The starting design is a 117-residue nanobody whose place on its target, a DUF1476 domain-containing protein from Caulobacteraceae, cannot be predicted with confidence. All structures here are computed, and every outcome comes from comparing modelled interfaces rather than from measurement.

Target: MSTFDDRERGFERKFALDQEQEFTASVRRNRALGQWAAGLMGLQGGHVDEYAQAVVKSDFELPGDEDVLRKVFEDLKGSGVTITEGEVRMKMAELLAQAREGVRKGD

Starting nanobody: EVQLVESGGGLVQPGRSLTLSCAASGFPFTNYIMGWYRQAPGKQRELVAAILFKKTFYADSVKGRFTISRDNAKNSIYLQMNSLRPEDTALYYCAAFDISTIRYDYWGQGTQVTVSS

Here is the predicted structure of the unmutated complex.
């Protein structure tokens, strides 16, 4: 079985995200990442939303899978926040898992 | 008022090409991810392609055959569909996805593509 394990995985396959859901989860992850980073940088009110939108848009402006990571890390570093690239990558993974679960549940 | 107007659908033979167009008006185009969706009779709607700025997403079933593009000056997106197959037969919708609310705010009425001998 190249990608299957057994019949029980058929139920798990039913709950797997389709391509539209993965797309939505990625966008939600980036918004949440921007909100998190904005908080660390001390942004308030509408500036949080503006930054979060900028993070979402950055994923679409540049080629490559790490464009969002580099933008957020450099912005945090430029703002004086003490954080490592690895910590940002870990946060991105956590937020993606949360976004996928939310999309799966229909949130 | 917001409008998404699709055009370019029709009846074509397998292996042929079509270009769909969607003209958008009435909203801030740059705040929206634009996409093409399709729905065949008796099936659920599926994402075909989406675009914002330079990055594109494609359903696996159309990769290598379909190309989405955008023209900011005309507030329009396009779907170039090459090597059409009977299973591409569907009603094709243009849709706008709001990145601030993470939802689909606007949908067009659709343009029919029928691929048949």
């Amino acid at each position: 079985m190249s990608t299957f394990d057994d019949r029980e995985r058929g139920f798990e396959r039913k709950f797997a995200l389709d391509q539209e859901q993965e797309f939505t989860a990625s966008v939600r992850r980036n918004r949440a990442l921007g909100q998190w980073a904005a908080g660390l940088m001390g942004l308030q009110g509408g500036h949080v939303d503006e930054y979060a939108q900028a993070v979402v848009k950055s994923d679409f402006e540049l080629p490559g899978d790490e464009d969002v990571l580099r933008k957020v890390f450099e912005d945090l570093k430029g703002s004086g926040v003490t954080i490592t690239e690895g910590e940002v990558r870990m946060k991105m993974a956590e937020l993606l898992a949360q976004a996928r679960e939310g999309v799966r549940k229909g949130d | 008022e917001v409008q998404l107007v699709e055009s370019g659908g029709g009846l074509v033979q397998p292996g042929r090409s079509l270009t769909l167009s969607c003209a958008a008006s009435g909203f801030p185009f740059t705040n929206y991810i634009m996409g093409w969706y399709r729905q065949a009779p008796g099936k659920q709607r599926e994402l075909v392609a989406a675009i914002l700025f330079k990055k594109t997403f494609y359903a696996d079933s159309v990769k290598g055959r379909f190309t989405i593009s955008r023209d900011n000056a005309k507030n329009s997106i396009y779907l170039q569909m090459n090597s059409l197959r009977p299973e591409d037969t569907a009603l094709y919708y243009c849709a706008a996805f709001d990145i601030s609310t993470i939802r689909y705010d606007y949908w067009g009425q659709g343009t029919q593509v029928t691929v048949s001998s």

Residues are numbered sequentially along each chain, not by an antibody scheme. Every mutation is in the binder, and each variant is compared with the current lead, the best design up to that point. CDR1, CDR2 and CDR3 are the nanobody's variable regions, supported by its framework.

Q: What is the call on Ala59 to Thr in CDR2: keep, cut, or indifferent?

A: Indifferent; predicted binding is flat. Threonine adds a branch and a hydroxyl group, but the binder's placement stays uncertain, and the starting design remains the current lead.

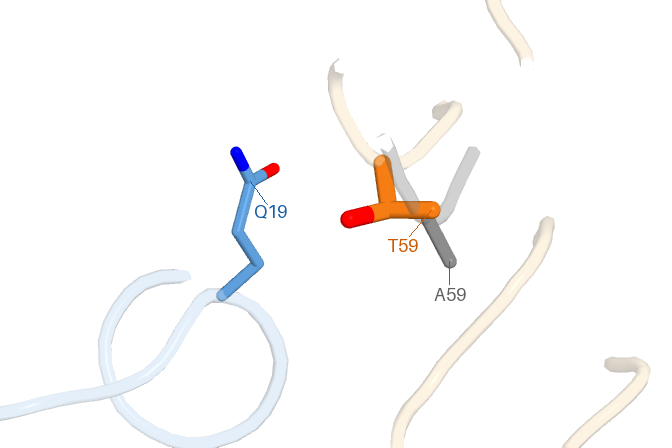
Binder Ala59 to Thr is shown with the old side chain in gray, the new one in orange and target Gln19 in blue. The close-ups each come from a single predicted structure, whose polar contacts are dashed; the text goes by what most predictions agree on, which may be fewer bonds.

Q: What is the impact of Ile33 to Trp in CDR1 on binding strength?

A: Predicted binding strength decreases, so isoleucine stays. The large indole ring may be hard to accommodate, although neither design is placed reliably enough to show this.

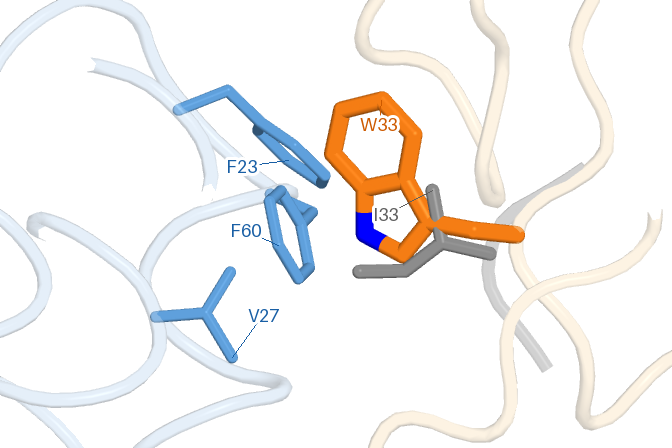
Binder Ile33 to Trp is shown with target Phe23, Val27 and Phe60.

Q: How does binding shift, if at all, with Ala59 to His?

A: It doesn't shift appreciably in the prediction. Like threonine, histidine brings a larger, polar side chain to this CDR2 position without settling where the binder sits. Alanine stays.

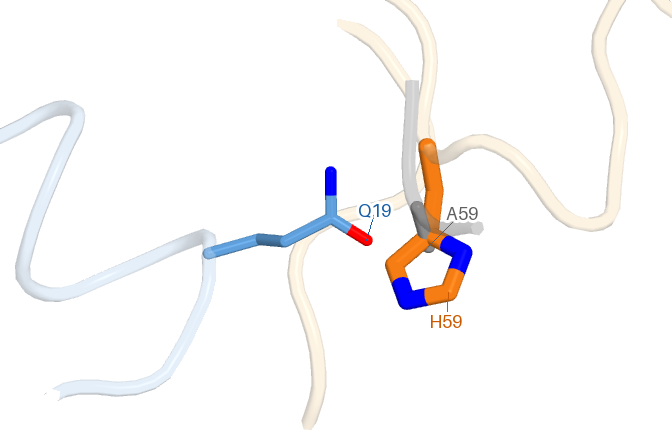
Binder Ala59 to His is shown with target Gln19.

Q: With Phe53 to His in CDR2, does the binder become less sticky toward the target?

A: No, it is predicted to be about equally sticky. A smaller, more polar ring replaces a hydrophobic one, the binding mode remains unresolved, and the current lead stands.

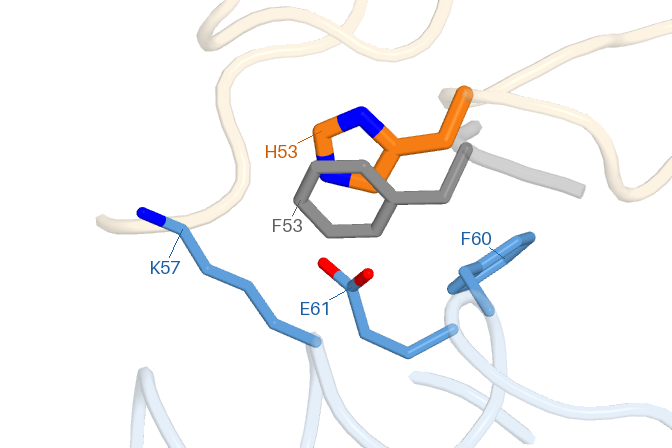
Binder Phe53 to His is shown with target Lys57, Phe60 and Glu61.

Q: Keep, cut, or indifferent on Leu52 to Phe in CDR2?

A: Indifferent; modelled binding is level. The side chain becomes aromatic while staying hydrophobic, but no dependable arrangement emerges, and leucine is retained.

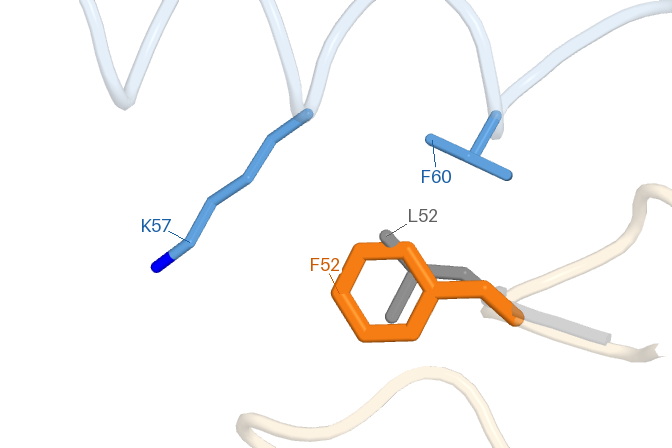
Binder Leu52 to Phe is shown with target Lys57 and Phe60.

Q: How does Ile102 to Leu in CDR3 affect binding strength?

A: Computed binding strength is essentially unaffected. The mutation moves a branch while preserving size and hydrophobic character. The binder's position is still in doubt, and isoleucine stays.

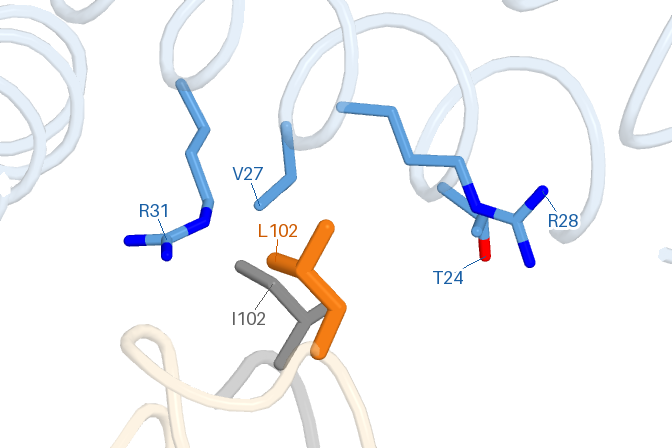
Binder Ile102 to Leu is shown with target Thr24, Val27, Arg28 and Arg31.

Q: Does binding shift either way with Leu52 to Tyr?

A: No real shift is predicted. Tyrosine adds a hydroxyl to the ring already tried at this CDR2 position. Neither aromatic residue gives a well-defined complex, so the current lead is unchanged.

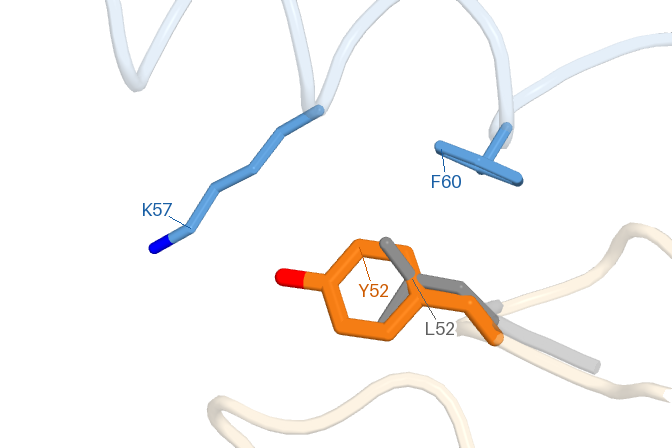
Binder Leu52 to Tyr is shown with target Lys57 and Phe60.

Q: Does Thr30 to Lys in CDR1 make the binder less sticky?

A: No, it is expected to be about as sticky as before. Lysine adds length and positive charge, but with the docking uncertain, no partner can be assigned to it. Threonine stays.

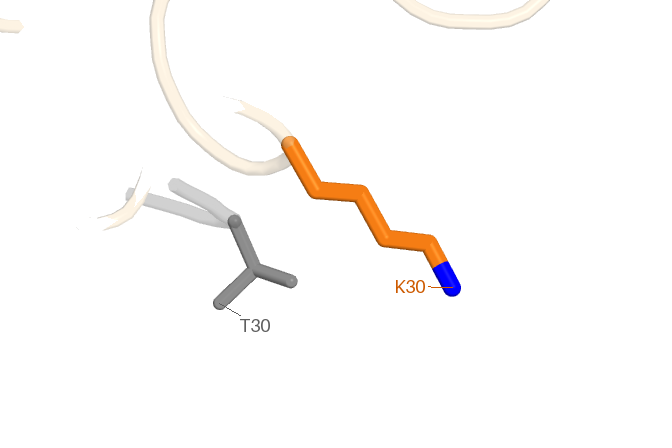
Binder Thr30 to Lys is shown, with no target residue close enough to draw.

Q: What is the call on Lys55 to Phe in CDR2: keep, cut, or indifferent?

A: Cut; predicted binding worsens. A flexible, charged side chain gives way to a nonpolar ring. The charge or flexibility may matter, but there are no trustworthy contacts to explain the loss.

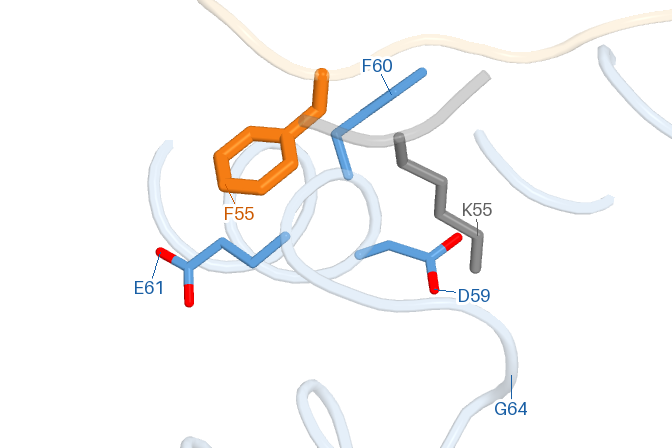
Binder Lys55 to Phe is shown with target Asp59, Phe60, Glu61 and Gly64.

Q: What does Tyr58 to His in CDR2 do to binding strength?

A: Predicted binding strength is about the same. This variant can be placed on the target, unlike the current lead, but the histidine makes no consistent contact with it. The mutation is not carried forward.

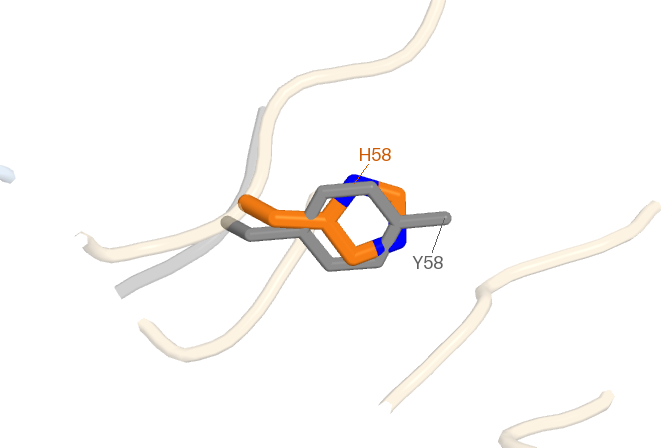
Binder Tyr58 to His is shown, with no target residue close enough to draw.

Q: How does binding shift, if at all, with Phe97 to Met in CDR3?

A: Predicted binding shifts upward, and this variant becomes the current lead. The previously uncertain binder now has a defined position, with its Met97 just brushing Phe23, Thr24 and Val27 on a target helix. Such light contact suggests that the slimmer, flexible side chain may help by letting its neighbours settle against the target.

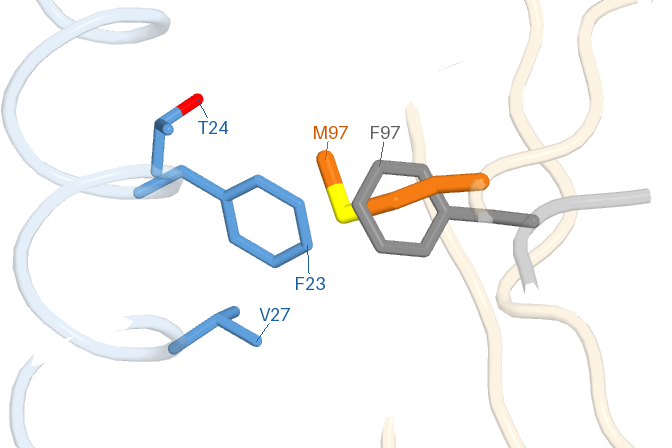
Binder Phe97 to Met is shown with target Phe23, Thr24 and Val27.

Q: With Phe57 to Leu in CDR2, does the binder become less sticky?

A: Yes, it is predicted to be less sticky, so phenylalanine stays. The ring rests against target Gln19 and Phe23, whereas leucine keeps only the latter contact. Binder Lys55 also loses its backbone hydrogen bond with target Phe60, and binder Asp60 its packing against target Gln19. The broad ring probably helps hold both regions in place.

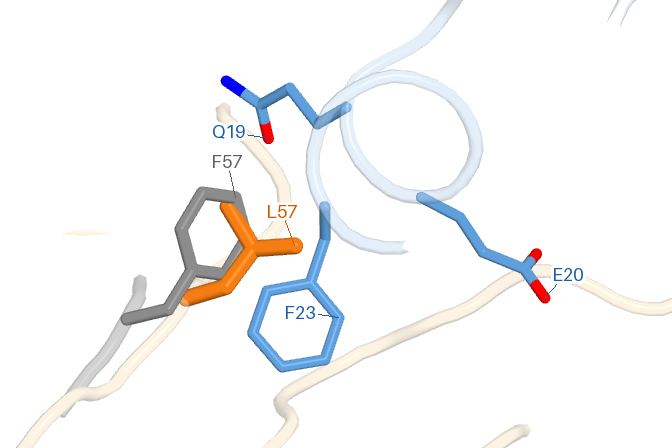
Binder Phe57 to Leu is shown with target Gln19, Glu20 and Phe23.

Q: Keep, cut, or indifferent on Phe53 to Ile in CDR2?

A: Keep; predicted binding improves, and Ile53 joins Met97 in the current lead. Phenylalanine lies against target Lys57, while isoleucine only grazes target Lys57, Phe60 and Glu61. Nearby, however, binder Lys55 gains a hydrogen bond to the backbone of target Gly64. A compact, branched side chain may let CDR2 fit this target loop better than a ring does.

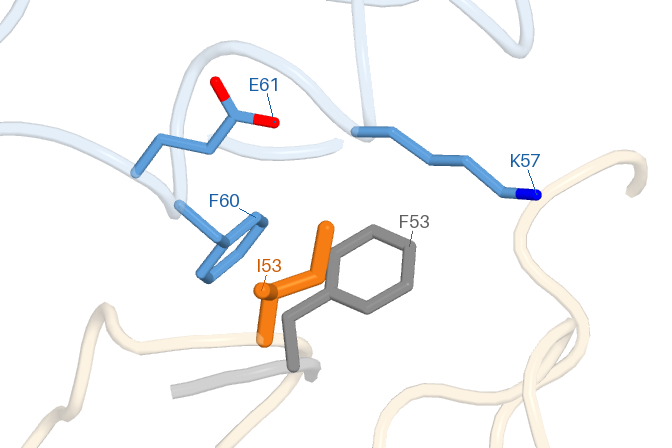
Binder Phe53 to Ile is shown with target Lys57, Phe60 and Glu61.

Q: What is the impact of Asn31 to Asp in CDR1 on binding strength?

A: Modelled binding strength is essentially unaffected, and asparagine stays. Its hydrogen bond to target Lys57 becomes a salt bridge with aspartate. The added attraction may be offset by the cost of drawing charged groups away from water.

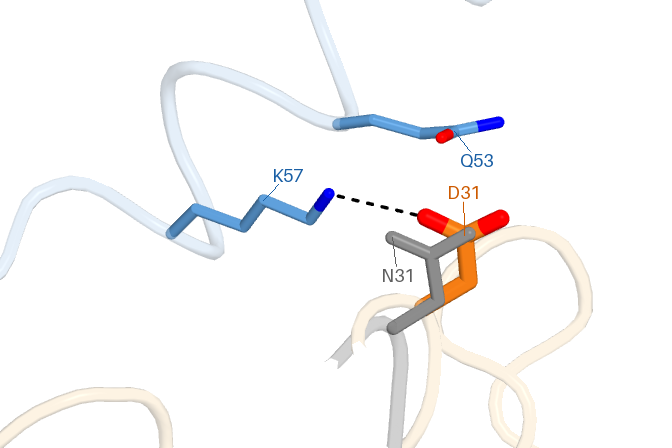
Binder Asn31 to Asp is shown with target Gln53 and Lys57.

Q: Does binding shift either way with Lys55 to Trp in CDR2?

A: It shifts downward in the prediction, so lysine stays. Lysine packs against target Asp59 and Phe60, pairs its backbone with that of Phe60, and hydrogen bonds to the backbone of target Gly64. Tryptophan trades these for packing against target Phe23 and Pro63. Since phenylalanine also fares worse here, aromatic surface seems a poor substitute for lysine's reach and polar bonding.

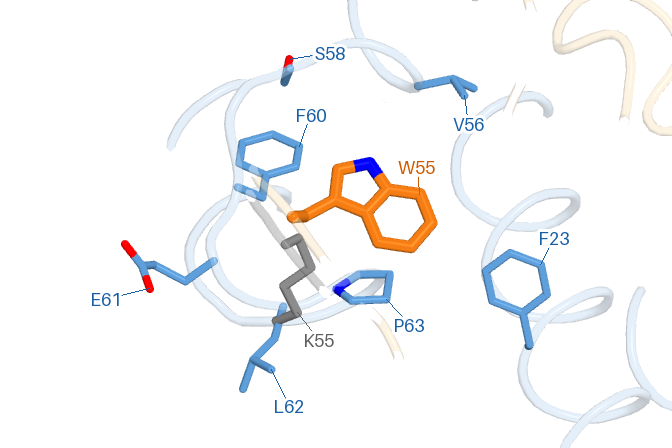
Binder Lys55 to Trp is shown with target residues including Phe23, Phe60 and Pro63.

Q: Does Ile53 to Trp in CDR2 make the binder less sticky?

A: Yes, the modelled binder is less sticky, and isoleucine is retained. Its light contacts with target Lys57, Phe60 and Glu61 disappear, and tryptophan finds no lasting partner. Binder Lys55 gains packing against target Glu61 but loses its hydrogen bond to target Gly64. That bond comes and goes with isoleucine, suggesting that this position acts partly through its neighbour.

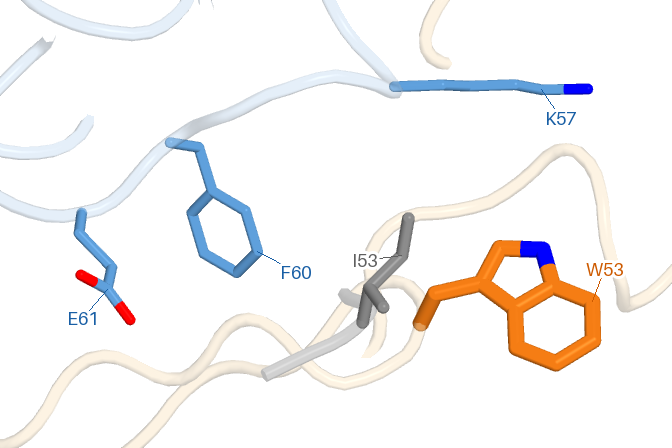
Binder Ile53 to Trp is shown with target Lys57, Phe60 and Glu61.

Q: What is the call on Ile33 to Pro in CDR1: keep, cut, or indifferent?

A: Cut; predicted binding worsens greatly. Isoleucine sits on a hydrophobic patch formed by target Phe23, Val27 and Phe60, while proline makes no stable contact. Binder Asn31 and Leu52 lose their hold on target Lys57, and binder Leu47 loses target Phe23. New packing of binder Leu52 and Tyr104 against target Phe23, and binder Lys54 against target Glu61, does not compensate. With tryptophan also disfavored, the patch appears to suit a medium-sized aliphatic side chain, and proline may distort the backbone as well.

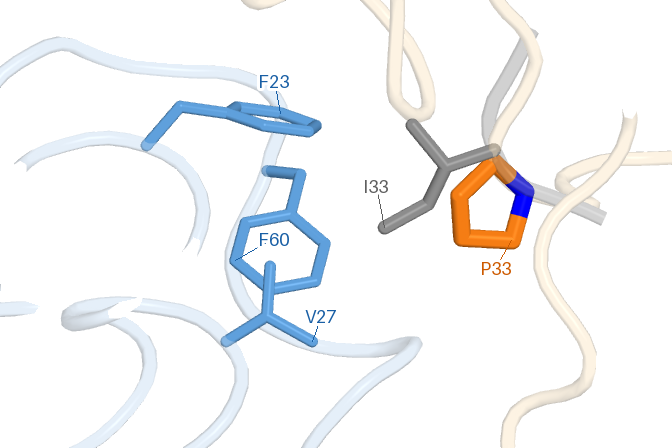
Binder Ile33 to Pro is shown with target Phe23, Val27 and Phe60.

Q: How does Thr56 to Ala in CDR2 affect binding strength?

A: Predicted binding strength increases greatly, and the mutation enters the current lead. Neither residue touches the target consistently. Elsewhere, binder Ile53 now packs against target Phe60, while binder Asn31 loses its hydrogen bond to target Lys57 and binder Phe57 its contact with target Gln19. These changes do not explain so large a gain, though the smaller side chain might let CDR2 adopt a better-fitting shape.

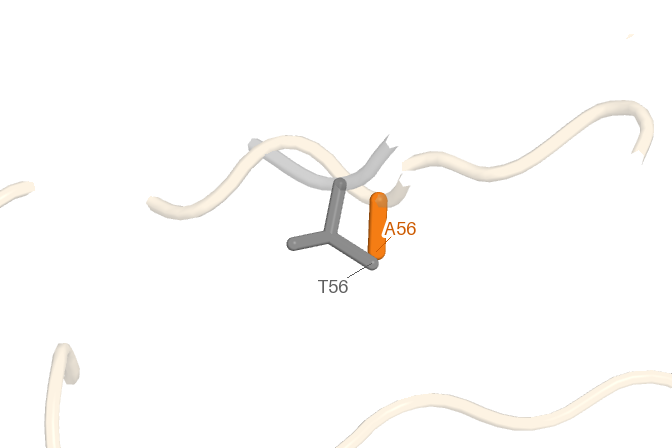
Binder Thr56 to Ala is shown, with no target residue close enough to draw.

Q: How does binding shift, if at all, with Ile102 to Phe in CDR3?

A: Predicted binding shifts sharply downward, so isoleucine stays. Both residues lie against target Val27, Arg28 and Arg31, so the contacts alone do not account for the drop. Leucine is tolerated here, albeit in the uncertainly placed starting design, which suggests that the ring may be too bulky or rigid for this helix surface.

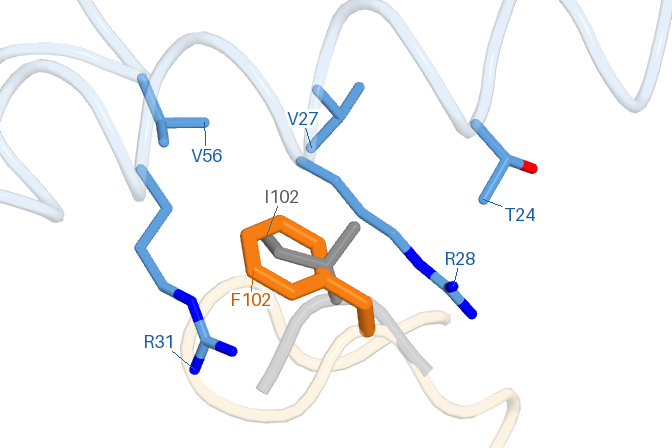
Binder Ile102 to Phe is shown with target residues including Val27, Arg28 and Arg31.

The best design overall carries Phe97 to Met, Phe53 to Ile and Thr56 to Ala. It has a confidently modelled interface and is predicted to bind far better than the start.

Final nanobody: EVQLVESGGGLVQPGRSLTLSCAASGFPFTNYIMGWYRQAPGKQRELVAAILIKKAFYADSVKGRFTISRDNAKNSIYLQMNSLRPEDTALYYCAAMDISTIRYDYWGQGTQVTVSS

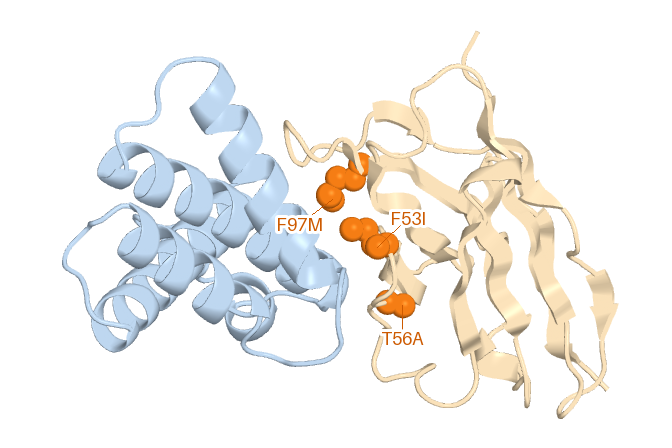
The whole final complex is shown with the target in pale blue, the binder in pale orange and the side chains that differ from the start as orange spheres.

For this target, the predictions favor hydrophobic cover over its Phe23, Val27 and Phe60. Binder Ile33 reaches across this patch and binder Phe57 spans the phenylalanines, supported by Leu47, Ala50 and Leu52. The preferred binder side chains are an aromatic ring at 57 and medium-sized aliphatic groups at 33, 53 and 102. In CDR3, Ile102 lies along target Val27, Arg28 and Arg31, while binder Ile99 meets target Gln53, Val56 and Lys57.

Around that core, the predictions favor polar partners. In the final model, binder Lys55 forms a salt bridge with target Asp59 and a hydrogen bond to the backbone of target Gly64, and the backbones of binder Lys54 and Lys55 pair with that of target Phe60. The binder's framework sets Tyr37 against target Glu20, with Arg45 forming a salt bridge to the same residue, and binder Asp60 hydrogen bonds to target Gln19. The backbone of binder Ser100 bonds to target Arg31, though neither it nor these framework positions is tested by mutation.

The predictions also favor slimmer side chains at two binder positions with little or no direct contact: methionine at 97 and alanine at 56. On the binder, they advise against aromatic residues at 55, tryptophan at 33 or 53, leucine at 57 and, most strongly, proline at 33 or phenylalanine at 102.